# Fitting a Minibinder to a Glyoxalase Surface

How does a small protein grip a surface where aromatic rings, charged side chains and exposed backbone lie side by side? Nonpolar groups favor burial, while polar groups need new partners for the water they give up. That was the problem posed by a site formed from helices, strands and loops on a glyoxalase from Actinomycetes. All structures and binding effects here were computed, not measured.

The target sequence: MTTLFILDVPENKPVAAVAGEDPDVTVDHVGPYFRVVAEGPIVVDRRATGSRHAVWYSSVSGLLDSRITQWDKDALKVEPL

The starting 66-residue minibinder: QEEIISKKELEEILKRMKKHHNYEPFQKFKDAIKKELRKKGGLSAKAFIELYQEYLGKSAKRIVQQ

Co-folded model of the target and the binder:
Amino acid sequence: MTTLFILDVPENKPVAAVAGEDPDVTVDHVGPYFRVVAEGPIVVDRRATGSRHAVWYSSVSGLLDSRITQWDKDALKVEPL
Amino acid sequence: QEEIISKKELEEILKRMKKHHNYEPFQKFKDAIKKELRKKGGLSAKAFIELYQEYLGKSAKRIVQQ
Repeated sequence: MTTLFILDVPENKPVAAVAGEDPDVTVDHVGPYFRVVAEGPIVVDRRATGSRHAVWYSSVSGLLDSRITQWDKDALKVEPL
Repeated sequence: QEEIISKKELEEILKRMKKHHNYEPFQKFKDAIKKELRKKGGLSAKAFIELYQEYLGKSAKRIVQQ
């Protein structure tokens, strides 16, 4: 199980929204954060978010039992430990 | 992998991250980033991920427990 937290501020919303387009990904809310959960990997296409560099690389607020395997100009990939 | 995050971009990234990470692990992460920037004019995306995982990769427990 993969769990990713994204602080719910206007500029981060596209990252959570794109993650939630995958039917295997559930997005809900815990306090000020979007909570993004999947049984397997979470993949967010950077171009789909439209996020500029500073937003893209500041959009991960936390990981639970998960690790980042890619975070670059193409994608954010988060996988179970 | 070959993508470079500029010093100016990293400063904004760190400012944005400050609000949602635990103070002490974030200060260590920030110090490590600044050390790399003194050696180089930017930081590769791969180096950023490695530093993030080292200092911030286990921080979400407190988000869930609050």

The binder met the target mainly through its first and third helices. Each mutant was built from the best design so far, the current lead, and compared with it.

## 1. I49Q

Binder Ile49, in the third helix, lay against target Ile68, Gln70 and Trp71. With I49Q, predicted affinity rose, and this mutant became the current lead. Glutamine kept those neighbors and added hydrogen bonds to the backbone of target Ile68 and Trp71. Its amide probably suited the exposed strand, offering polar partners that isoleucine could not.

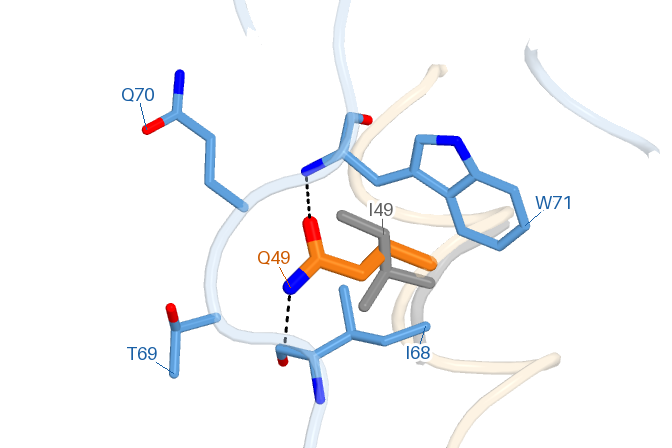
I49Q is shown beside target Ile68, Gln70 and Trp71, with the old side chain gray, the new one orange and target residues blue. In every panel, a dashed line is a polar contact in that particular model; the text follows the consensus of the predictions, so the two can differ.

## 2. Q49A and Y52W

Binder Gln49 held that strand, while nearby Tyr52 hydrogen-bonded to the target's Val60 backbone and touched its Ile68 and Trp71. The predicted effect of replacing both was neutral, and neither substitution was kept. Alanine retained only target Trp71; tryptophan lost the hydrogen bond but reached target Gly62 and Leu63. Broader packing may have offset the lost polar contacts.

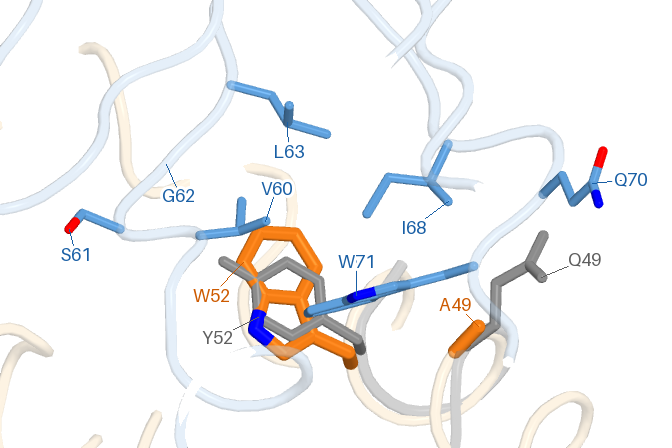
Y52W and Q49A appear with target Val60, Gly62, Leu63, Ile68 and Trp71.

## 3. I13L, K19M and A45H

In the binder's first helix, Ile13 touched target Ala54 and Tyr57, while Lys19 had no regular partner. Binder Ala45, in the third helix, met target Tyr57 and Asp72. Once all three were replaced, predicted recognition deteriorated sharply, and the lead stood. The complex could not be modelled reliably, so no contacts explained the loss. Crowding around target Tyr57 was one possibility.

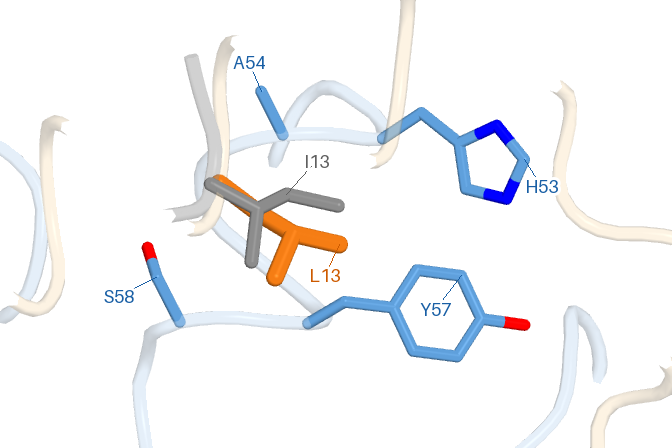
I13L is shown near target His53, Ala54, Tyr57 and Ser58.

## 4. E12W

Binder Glu12, in the first helix, formed a salt bridge with target Arg52 and touched target Ala54. When tryptophan took its place, predicted binding went down, so glutamate stayed. The indole only grazed Ala54. The binder had apparently surrendered a charge pair and received little packing in return.

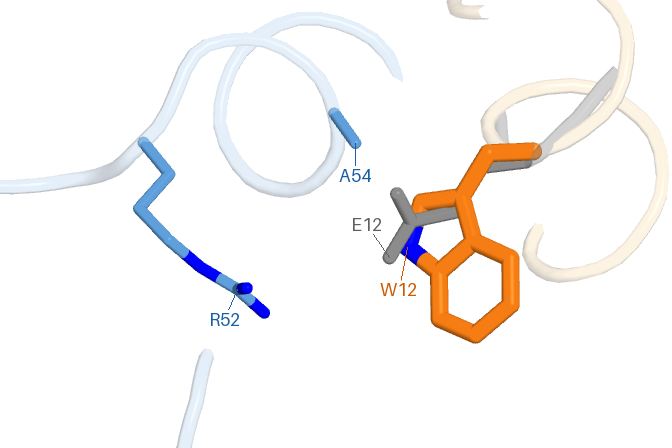
E12W is drawn with target Arg52 and Ala54.

## 5. I13R and A60G

Binder Ile13 rested on target Ala54 and Tyr57, and Ala60, late in the binder's third helix, on target Phe5, Leu63 and Leu64. Predicted binding under these substitutions was severely impaired, and both were dropped. Arginine traded its predecessor's packing for hydrogen bonds to target Ser58, while glycine made scant contact. Lost nonpolar contact at either position could have been responsible.

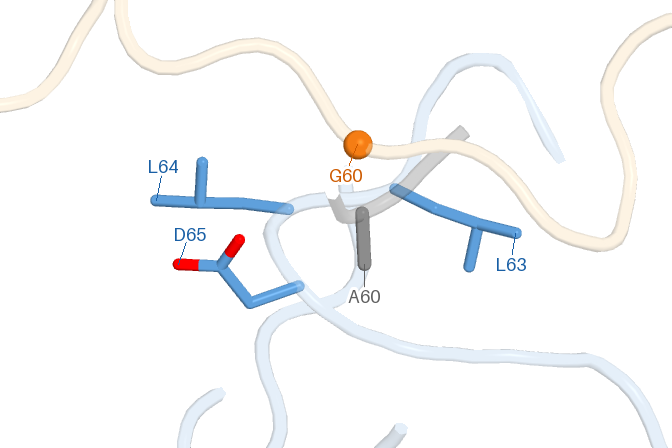
A60G appears near target Leu63, Leu64 and Asp65, with the old binder laid onto the new pose.

## 6. Q49W

Binder Gln49 hydrogen-bonded to the backbone of target Ile68 and Trp71. The Q49W mutant was predicted to bind about as well, leaving the lead unchanged. Tryptophan lost those bonds but spread across target Ile68 through Trp71, suggesting that a broad ring could compensate for them.

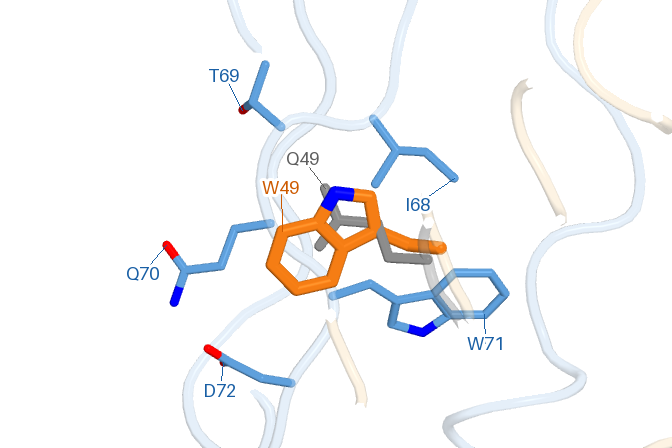
Q49W is shown alongside target Ile68 through Asp72.

## 7. E9T and I13L

In the binder's first helix, Glu9 hydrogen-bonded to target His53, a turn away from where binder Ile13 met target Ala54 and Tyr57. Through E9T and I13L, predicted affinity fell steeply, and the pair was discarded. Threonine touched His53 and Ala54 without the hydrogen bond, and leucine no longer reached Tyr57. Leucine's different branching may have mattered, though the two effects could not be separated.

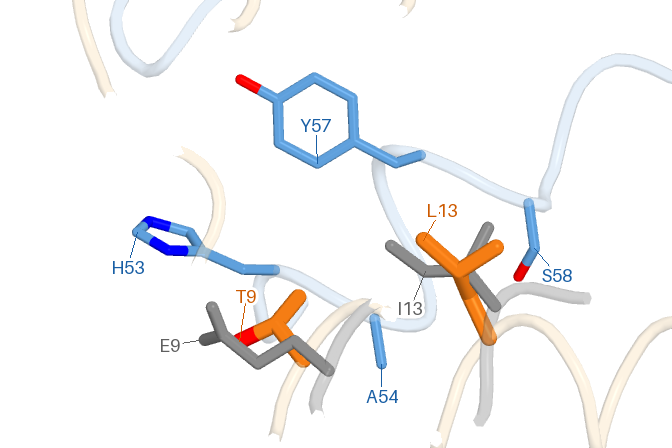
I13L and E9T appear with target His53, Ala54, Tyr57 and Ser58.

## 8. E3F and I13Y

Binder Glu3, in the opening loop, hydrogen-bonded to target His53, Tyr57 and the Lys73 backbone; binder Ile13 touched that same tyrosine. The computed effect of placing aromatic rings at both positions was strongly unfavorable, and the lead remained. No dependable bound arrangement emerged. Phenylalanine could not have supplied glutamate's hydrogen bonds, and tyrosine may have been too bulky, but both explanations were conjecture.

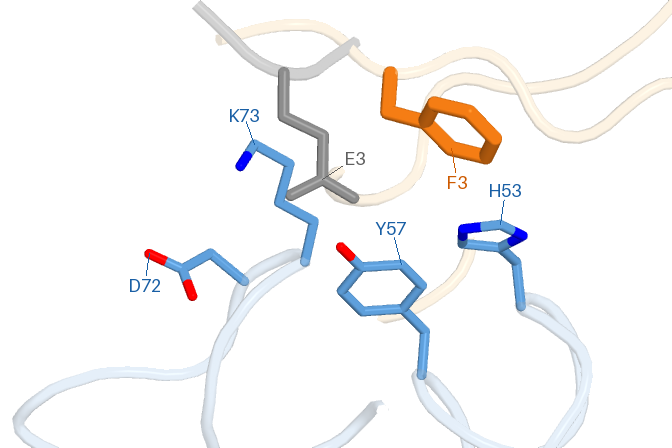
E3F is drawn near target His53, Tyr57, Asp72 and Lys73.

## 9. E9D and H20Q

Binder Glu9 bonded to target His53, while His20, farther along the same binder helix, lay against target Leu7, Tyr33 and Ser61. Once both substitutions were made, predicted recognition improved, giving a new lead. Aspartate preserved the His53 bond. Glutamine let go of Tyr33 but hydrogen-bonded to target Ser61 and the Ser58 backbone, as histidine had in the starting design. Recovering those bonds plausibly helped, although neither substitution was tested alone.

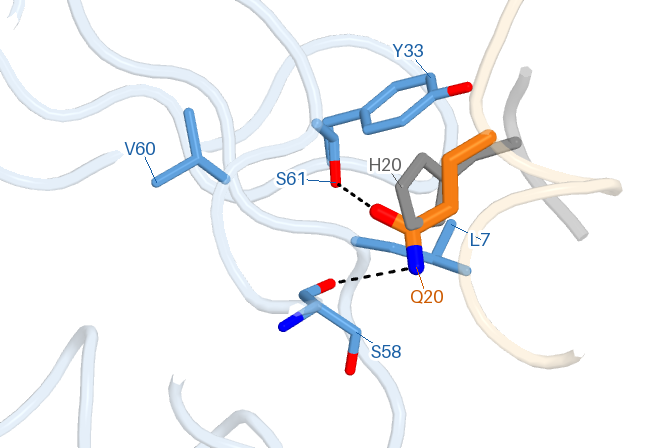
H20Q is shown among target Leu7, Tyr33, Ser58 and Ser61.

## 10. A45S and G57S

In the binder's third helix, Ala45 touched target Tyr57 and Asp72, and binder Gly57 skimmed target Leu63 and Ser66. With serine at both positions, predicted binding went down sharply, and the mutant was set aside. Both serines made only faint contact, and binder Gln20 lost its hydrogen bonds to the target. Perhaps adding a side chain in place of glycine disturbed the fit, but this pair could not establish that.

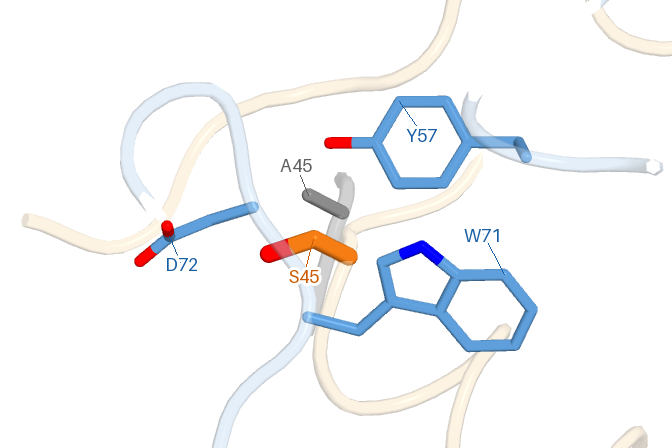
A45S appears beside target Tyr57, Trp71 and Asp72.

## 11. I13F and G57V

Binder Ile13 contacted target Ala54 and Tyr57, while binder Gly57 sat lightly against target Leu63 and Ser66. Modelled binding with the larger residues was greatly impaired, so neither stayed. Phenylalanine exchanged Ala54 for target Ser58, valine merely brushed Leu63, and binder Gln20 again lost its hydrogen bonds. Extra bulk at either position may have unsettled the neighboring interface.

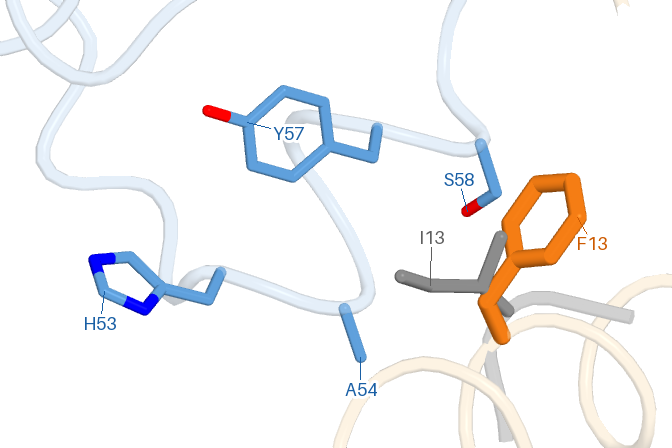
I13F is drawn with target His53, Ala54, Tyr57 and Ser58.

## 12. E12Q, R16S and A60P

The binder's first helix carried salt bridges from Glu12 to target Arg52 and from Arg16 to target Glu11. Binder Ala60 touched target Phe5, Leu63 and Leu64. This mutant was predicted to bind far worse and was rejected. The salt bridges vanished, and proline kept Phe5 but exchanged the leucines for target Tyr33 and Gly62. Lost charge pairing and proline's strain on a helix were both plausible causes.

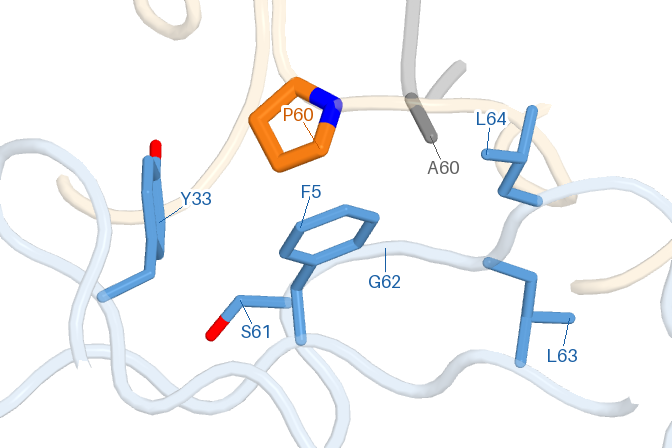
A60P is shown with target Phe5, Tyr33, Gly62, Leu63 and Leu64.

## 13. Q53N

Binder Gln53, in the third helix, touched target Arg67 and hydrogen-bonded to the target's Ile68 backbone. Q53N shortened the side chain, and predicted affinity held steady, so the lead did not change. Asparagine preserved the bond and leaned on Ile68 instead of Arg67. Either amide seemed able to serve this strand.

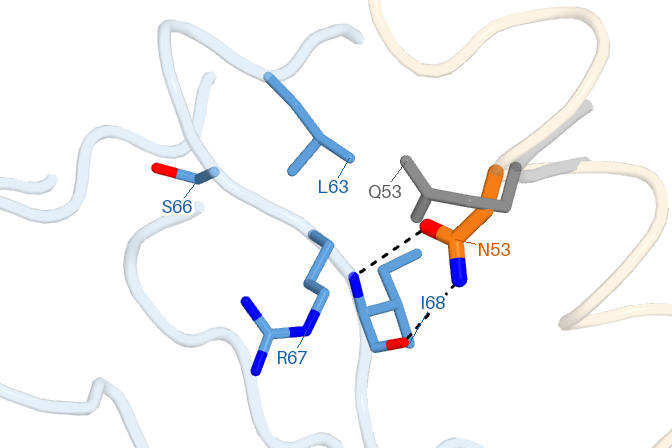
Q53N appears near target Leu63, Ser66, Arg67 and Ile68.

## 14. H21Q

Binder His21, in the loop after the first helix, rested against target Ser61. The predicted effect of H21Q was unfavorable, and histidine was retained. Glutamine made only glancing contact with target Val60 and Ser61. A flat, rigid ring probably filled this spot better than a flexible amide.

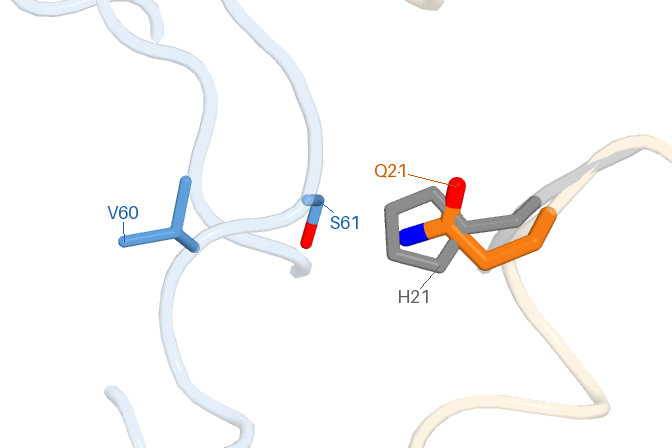
H21Q is drawn beside target Val60 and Ser61.

## 15. I5N, E12D and F48M

Binder Ile5, in the first strand, and Phe48, in the third helix, both touched target Tyr57, with Phe48 also reaching target Trp71. Binder Glu12 paired with target Arg52. When all three changed, predicted recognition deteriorated greatly, and the lead stood. The binder shifted, its Asn5 and Asp12 found no lasting partners, and methionine reached only Tyr57. Thinner packing around the target's aromatic rings and the lost salt bridge may each have contributed.

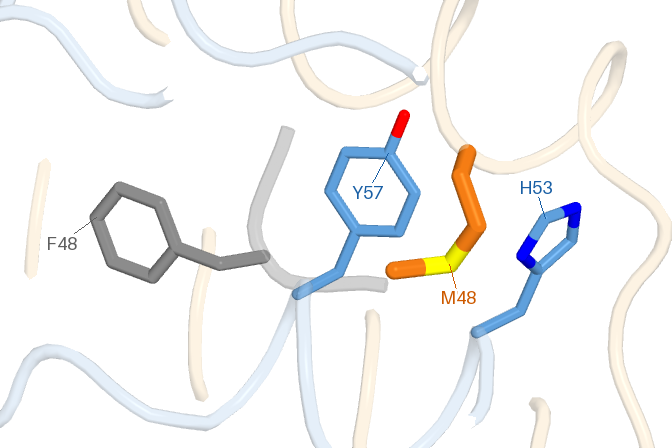
F48M is shown near target His53 and Tyr57, with the old binder superimposed on the new pose.

## 16. M17L, A45S and Q53N

Binder Met17, in the first helix, touched target Ser58; binder Ala45 met target Tyr57 and Asp72; and binder Gln53 engaged target Arg67 and Ile68. With these substitutions together, predicted binding went up, and all three entered the current lead.

Leucine and serine kept their predecessors' partners, asparagine held Ile68, and binder Gln1 gained hydrogen bonds to target Asp72 and Lys73. The local contacts did not clearly explain the gain, and Q53N alone had been neutral. Serine's acceptance here did suggest that G57S had been the trouble in mutant 10.

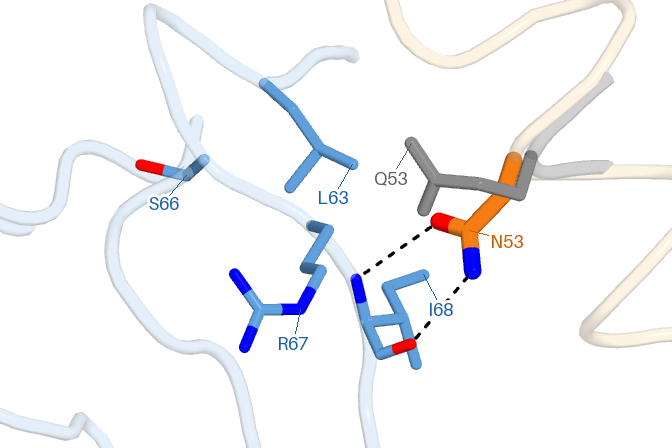
Q53N is drawn among target Leu63, Ser66, Arg67 and Ile68.

## 17. H21Q and V64L

Binder His21 touched target Ser61, and Val64, near the binder's end, touched target Phe5. Predicted binding under this pair was impaired, and it was not kept. Glutamine hydrogen-bonded to the Ser61 backbone, and the new leucine reached target Leu64 as well as Phe5. Since H21Q alone had also been unfavorable, losing the histidine ring probably outweighed these additions.

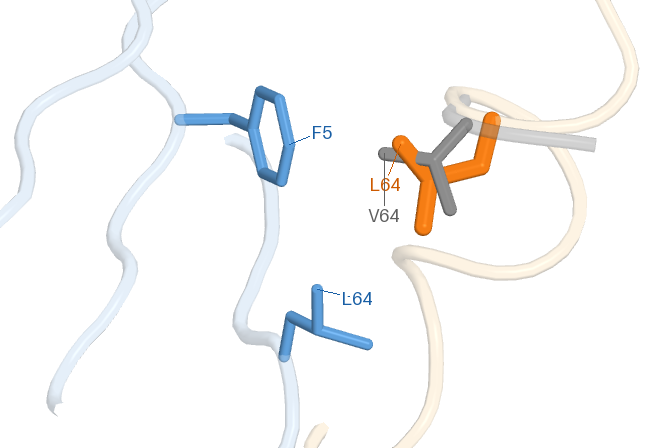
Binder V64L appears with target Phe5 and Leu64.

## 18. Q49M

Binder Gln49 now hydrogen-bonded to the backbone of target Ile68, Thr69 and Trp71. The Q49M mutant was predicted to bind much the same, so glutamine stayed. Methionine lay along target Ile68 through Trp71 without those bonds. As with tryptophan, nonpolar packing apparently made up the difference.

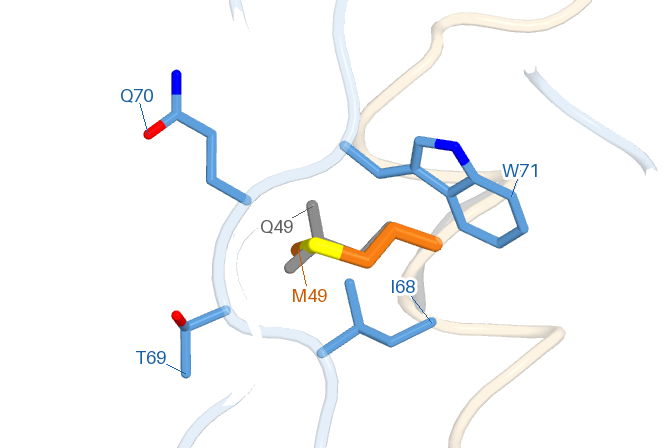
Q49M is shown beside target Ile68, Thr69, Gln70 and Trp71.

## What the predictions favored

The best design was mutant 16, which carried E9D, M17L, H20Q, A45S, I49Q and Q53N. It was predicted to bind far better than the start, with a confidently modelled interface.

Its sequence: QEEIISKKDLEEILKRLKKQHNYEPFQKFKDAIKKELRKKGGLSSKAFQELYNEYLGKSAKRIVQQ

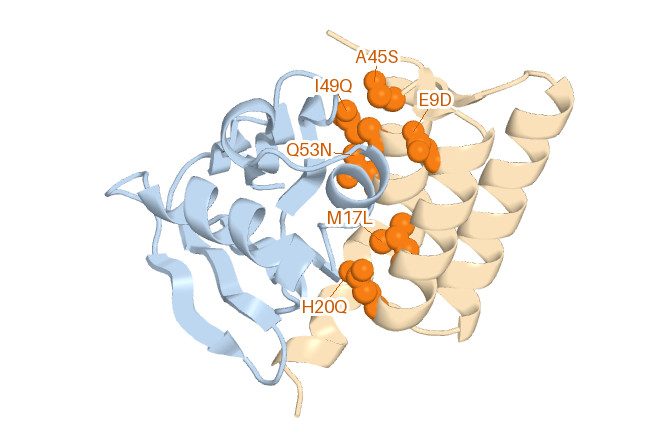
The whole final complex is shown with the target pale blue, the binder pale orange and side chains that differ from the start as orange spheres.

The predictions favored close nonpolar packing around target Tyr57 and Trp71, supplied by binder Ile5, Ile13, Phe48 and Tyr52, and around target Phe5, supplied by binder Ala60, Ile63 and Val64. They also favored polar partners for the target's exposed backbone, notably amides at binder positions 20, 49 and 53, although methionine or tryptophan served about equally at 49. Binder Glu12 and Arg16 matched the charges of target Arg52 and Glu11, while acidic residues at binder positions 3 and 9 engaged target His53.

The clearest things to avoid, each tested alone, were trading binder Glu12 for tryptophan and His21 for glutamine. Every mutant that replaced binder Ile13, Gly57 or Ala60 was predicted to bind far worse, though always with other substitutions present. With that caveat, the predictions favored keeping isoleucine's shape at 13, glycine at 57 and a small, helix-friendly alanine at 60.